# Tuning a minibinder against a halobacterial peroxiredoxin

The target was a peroxiredoxin from Halobacteria, or possibly one domain of it, and the binder was a 64-residue helical miniprotein.

Target sequence: MGVPSLGVSQDTTQAPDFTAPSTAGGDVTLSDTLESGPTVILVNRGYWCSFCAEQLQTFSEGSYDLWFNDDVTVLPVVTSELPKLVEMRDRFDLDFQLLADPEGEVAEQYSGTQETSHGLTGVAGTYVVDTDGAIRYEQVADHPADRTYGNFVRYFIRNDFADPFGGD

Starting binder: NLHGLPLLLNRIPGAIKEISLEEAKRMIKEHIEKNAKTKEELSDMEYAGRKFLEKYEKVKKALQ

The site included two helical stretches of the target, around Phe51 to Thr58 and Gly150 to Tyr155. The binder's N-terminus and first helix lay across these, while its third helix followed the target loops bearing His143 to Asp146 and Pro164 to Phe165. All the structures and binding effects described here came from computational prediction, not from experiment.

## G4A/P13I/A48Q

In the binder, Gly4 hydrogen-bonded through its backbone to target Glu54, Pro13 lay against Asn151 and Tyr155, and Ala48 touched Ala145. With G4A/P13I/A48Q, predicted binding weakened. Gln48 reached target Phe51, but the binder shifted, Ala4 lost the hydrogen bond and Ile13 only grazed the surface. No single substitution could be blamed.

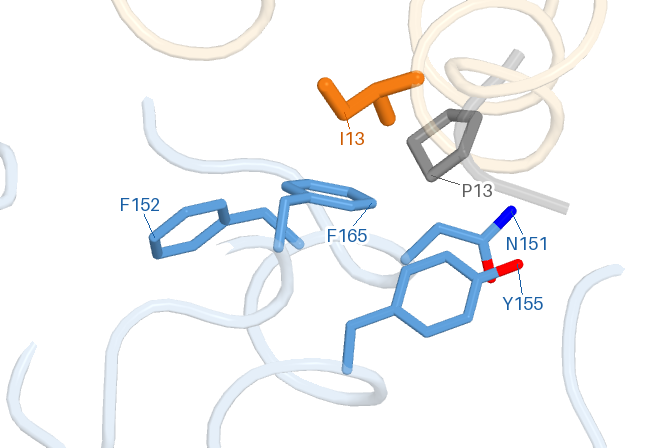
P13I beside Asn151, Phe152 and Tyr155, with the old side chain gray, the new one orange and target residues blue. Each close-up shows one of several predicted models, with close polar atoms joined by dashes; the text counts only contacts that most of the models share.

## K51L

Binder Lys51 rested against target Asp146. With K51L in place, the binder was predicted to bind far worse. It could no longer be placed reliably on the target, so I can only infer that an acidic neighbour suited lysine better than a hydrocarbon side chain.

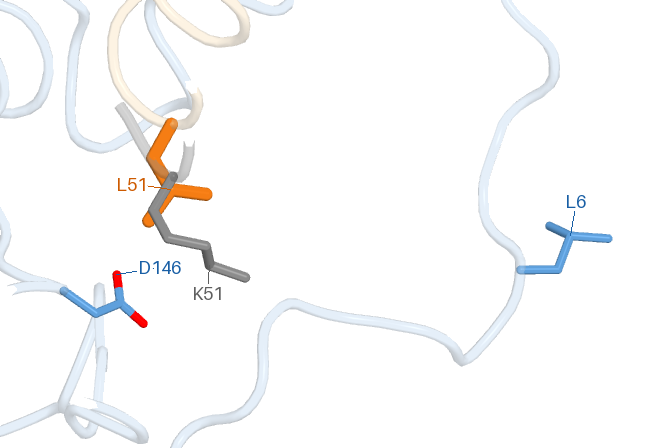
K51L with target Leu6 and Asp146.

## A62L

Binder Ala62, near the end of the third helix, just brushed target Pro164. A62L made for a much tighter predicted binder and became the best design so far. Leucine settled against Pro164, while binder Val59 and Leu63 gained contact with target Tyr155. The added hydrophobic packing probably secured this end of the helix.

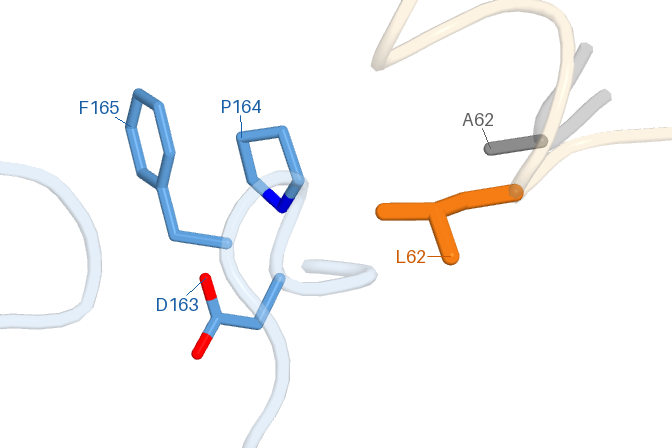
A62L with target Asp163, Pro164 and Phe165.

## K39E/K58R/L62A

Binder Lys39 had no lasting partner, Lys58 touched target Phe165, and Leu62 covered Pro164. Computed binding after K39E/K58R/L62A was weaker. None of the new residues held a steady contact, so lost packing along this target loop was the likely cost.

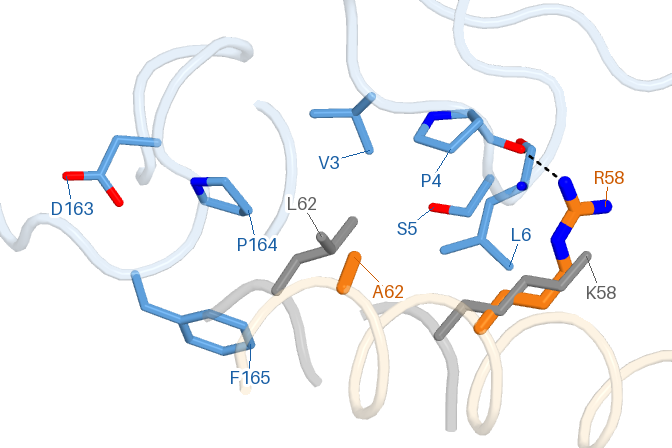
K58R and L62A near target Leu6, Pro164 and Phe165.

## N10E/D44T

Binder Asn10 hydrogen-bonded to the backbone of target Thr58, Gly150 and Asn151, while binder Asp44 bonded to His143 and touched Phe51. The mutant behaved as a severely compromised binder in the prediction. Glu10 gained a salt bridge to target Arg154 but lost the Thr58 bond, and Thr44 lost the bond to His143. The new charge pair apparently could not compensate.

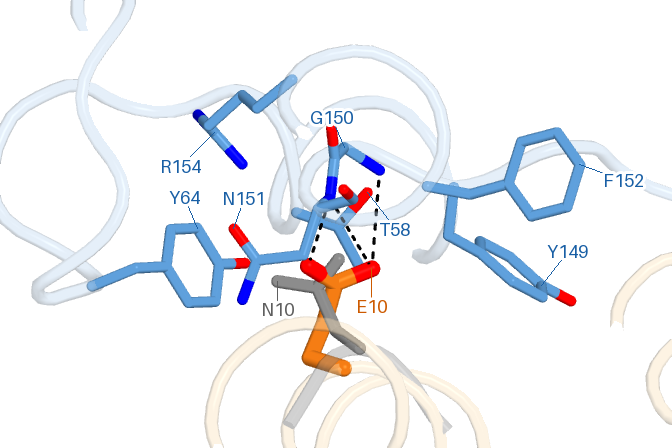
N10E among target Thr58, Gly150, Asn151 and Arg154.

## R11A/D44N

Binder Arg11 skimmed target Tyr64, and binder Asp44 hydrogen-bonded to His143. With R11A/D44N, modelled binding weakened sharply. Ala11 scarcely reached the target, Asn44 kept only its Phe51 contact, and binder Leu63 lost its packing. Since asparagine is close to aspartate in shape, the carboxylate may have mattered, though the arginine was removed too.

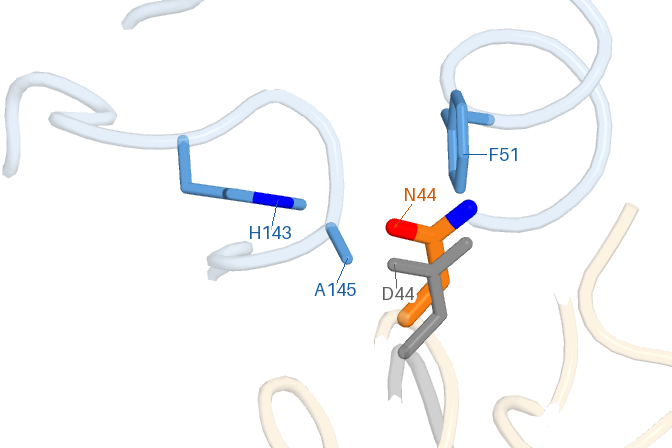
D44N with target Phe51, His143 and Ala145.

## L7H/R11W

Binder Leu7 nestled against target Gln57, Thr58 and Tyr64, with binder Arg11 at the edge of Tyr64. With both substitutions in place, the binder was expected to bind far worse. Trp11 leaned on Tyr64, but His7 held no steady contact and binder Asn10 lost its Thr58 bond. Leucine's packing may have supported that neighbouring bond.

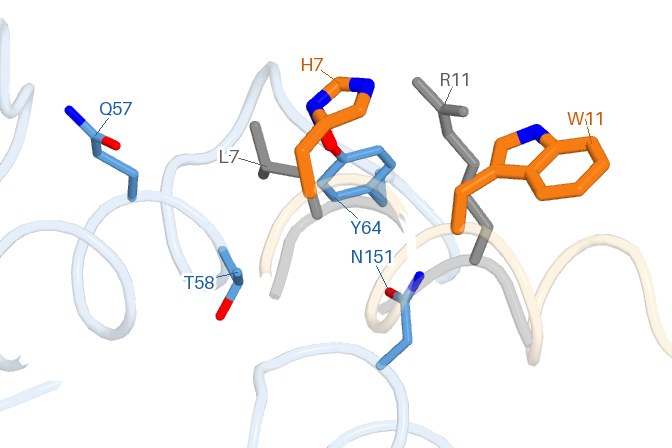
L7H and R11W with target Gln57, Thr58 and Tyr64.

## N1Y

Binder Asn1 made only glancing contact with target Ser50, Phe51 and Glu54. N1Y gave a much looser predicted binder than the best design so far. Tyrosine lay against Glu54 and nothing was lost elsewhere, so the contacts did not explain the drop.

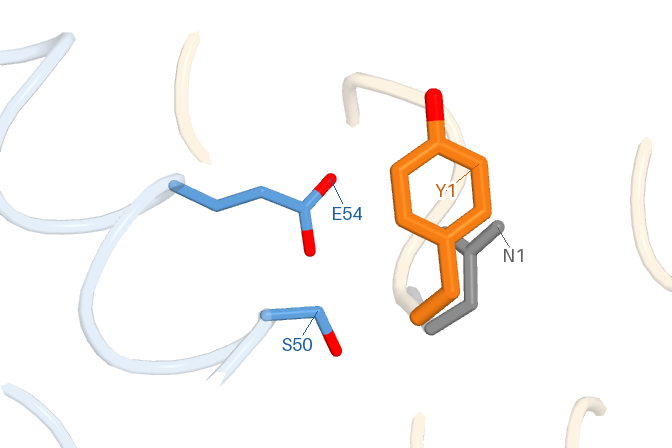
N1Y with target Ser50 and Glu54.

## P13F/K58R

Binder Pro13 sat on target Asn151 and Phe152, and binder Lys58 on Phe165. Predicted binding after P13F/K58R was stronger, and both were carried forward. Phe13 extended to target Tyr155, while Arg58 hydrogen-bonded to the Phe165 backbone and touched Asp168. A ring among aromatic neighbours and a new backbone bond could each have helped.

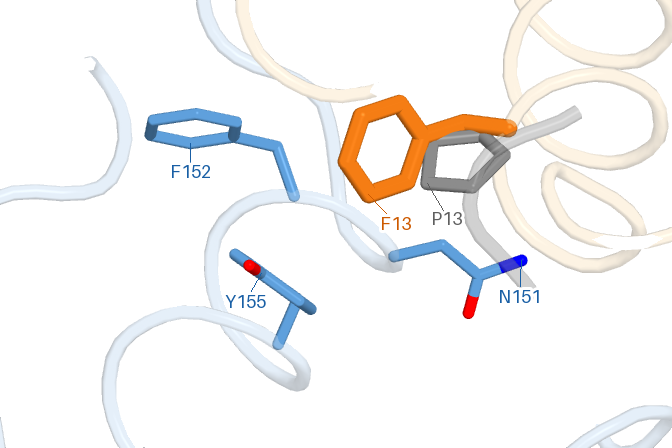
P13F with target Asn151, Phe152 and Tyr155.

## R11L/Y47A/A48Q

Binder Arg11 now formed a salt bridge with target Glu61, while binder Tyr47 and Ala48 covered His143, Ala145 and Asp146. The mutant was modelled as a badly compromised binder. The salt bridge and the tyrosine's contacts vanished, Gln48 spread onto Asp146, and binder Asp44 left target Phe51. Lost charge pairing or crowding at position 48 may have contributed.

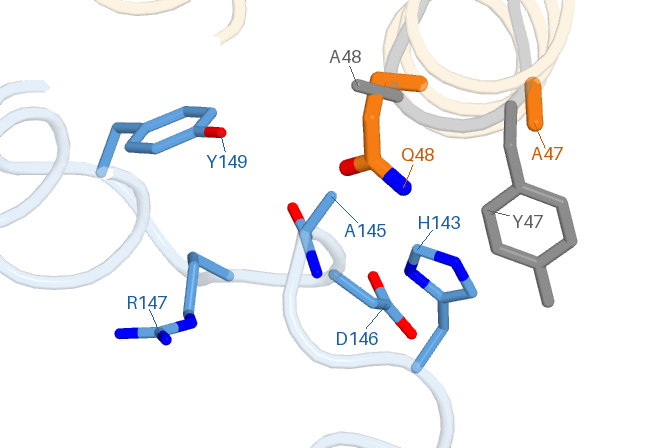
A48Q and Y47A with target His143, Ala145 and Asp146.

## L63M

Binder Leu63 by now only grazed target Tyr155. With L63M, predicted binding held about steady, and leucine was kept. Methionine made fuller contact with the ring, but this peripheral packing seemed to add little.

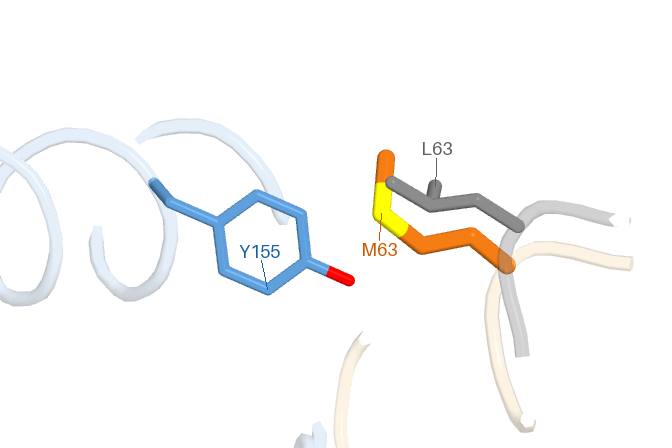
L63M with target Tyr155.

## N1S/A15M/V59P

In the binder, Asn1 brushed the target near Ser50, Ala15 had no partner, and Val59 contacted target Tyr155, Pro164 and Phe165. With these substitutions in place, the binder was predicted to bind worse. The pose moved, and although the Ser1 backbone bonded to Ser50, neither Met15 nor Pro59 held a contact. Proline, lacking an amide hydrogen, may also have disturbed the helix.

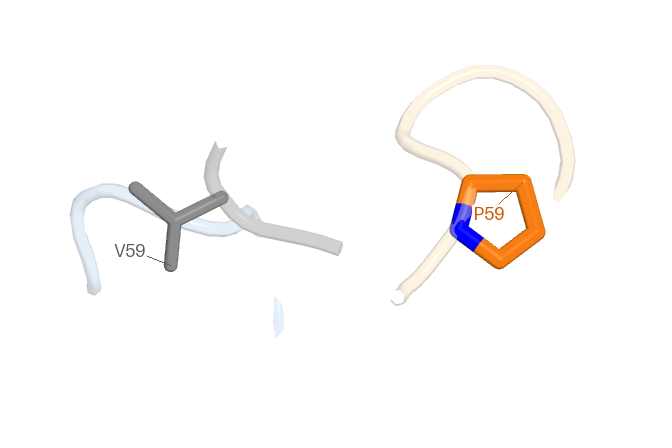
V59P, with the old binder laid onto the new pose and no target residue close enough to draw.

## K17E

Binder Lys17 sat in a loop with no steady target contact. K17E left the modelled complex neither appreciably tighter nor looser and was not retained. Glutamate found no partner either, which probably explains why the charge reversal was tolerated.

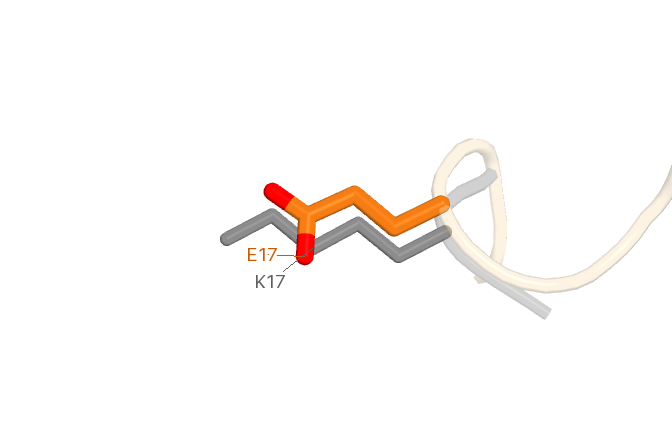
K17E, with no target residue near enough to show.

## K55T/L62A/L63M

In the binder, Lys55 formed a salt bridge with target Asp146 and touched Phe165, Leu62 met Pro164 and Gly166, and Leu63 skimmed Tyr155. Computed binding after K55T/L62A/L63M was stronger, giving a new best design so far. Thr55 gave up the salt bridge and fitted against target Phe152 and Phe165, Ala62 touched Phe165, and Met63 stayed marginal. Threonine's compact branch may have suited those rings, but it was never tested alone.

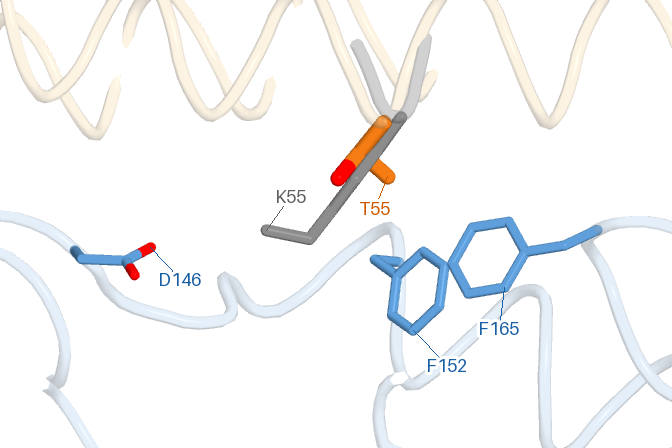
K55T with target Asp146, Phe152 and Phe165.

## N10I

Binder Asn10 still bonded to the backbone of target Thr58, Gly150 and Asn151. N10I behaved as a greatly weakened binder in the prediction. Isoleucine filled the spot but could make no side-chain hydrogen bonds, probably leaving target backbone groups unsatisfied. Binder Ala48 and Lys51 also lost their contacts.

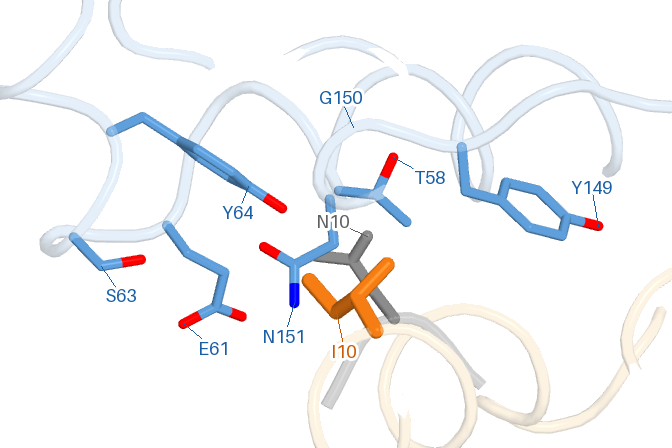
N10I among target Thr58, Tyr64, Gly150 and Asn151.

## Y47T

Binder Tyr47 lay across target His143 and Asp146. With Y47T, predicted binding stayed about the same, and tyrosine was kept. Threonine touched only His143, suggesting that the ring was dispensable.

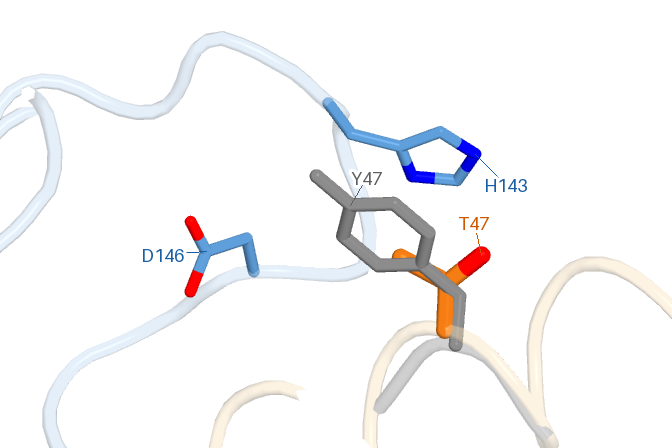
Y47T with target His143 and Asp146.

## F13T/D44Y

Binder Phe13 contacted target Asn151, Phe152 and Tyr155, and binder Asp44 lay against Phe51 and His143. With F13T/D44Y in place, the binder was expected to bind far worse. Thr13 traded Phe152 for Phe165 and Tyr44 added target Pro144, while binder Ala48, Lys51 and Thr55 each lost packing. Either the missing ring at 13 or the extra bulk at 44 could have unsettled the third helix.

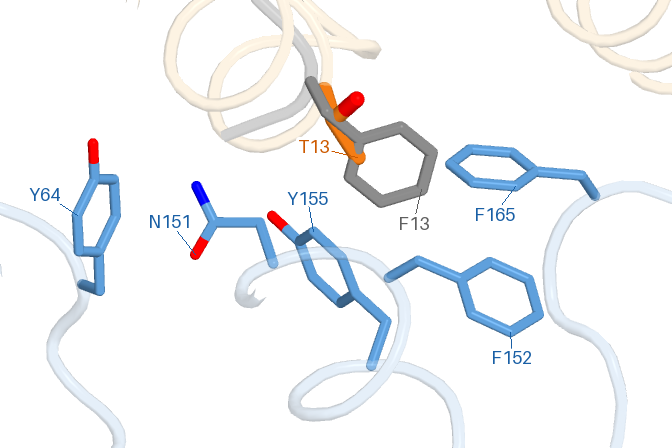
F13T with target Asn151, Phe152, Tyr155 and Phe165.

## The final design: P13F/K55T/K58R/L63M

Best sequence overall: NLHGLPLLLNRIFGAIKEISLEEAKRMIKEHIEKNAKTKEELSDMEYAGRKFLETYERVKKAMQ

This design had a confidently modelled interface and was predicted to bind far better than the starting one. Position 62 had returned to alanine.

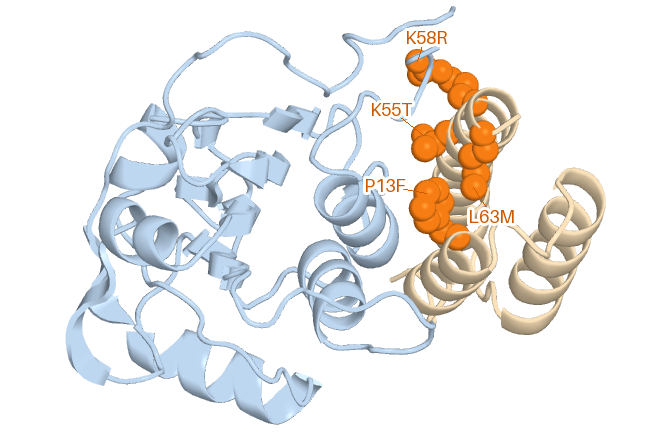
The final complex, with the target pale blue, the binder pale orange and side chains that differ from the start as orange spheres.

## What this target wants from a binder

The predictions favored a polar anchor flanked by hydrophobic packing. Binder Asn10 was the anchor, its small amide bonding to the target backbone. Around it, the best design had the backbone of binder residues 2 to 4 bonded to target Glu54, Pro6 and Leu9 on target Tyr149, an aliphatic Leu7 on target Gln57 and Thr58, and an aromatic Phe13 beside target Phe152 and Tyr155.

Along the binder's third helix, they favored lysine at 51 beside target Asp146 and, on evidence from combined substitutions only, aspartate at 44 and a small residue at 48. Binder Thr55, Arg58, Val59 and Ala62 gathered around target Phe165. Leucine at 62 helped greatly in the starting context but was not needed in the final one, and positions 17, 47 and 63 each tolerated a single substitution.

The clearest things to avoid were isoleucine at 10, leucine at 51 and tyrosine at 1, each of which alone sharply weakened predicted binding. Proline at 59 and histidine at 7 were also suspect, though neither was tested by itself.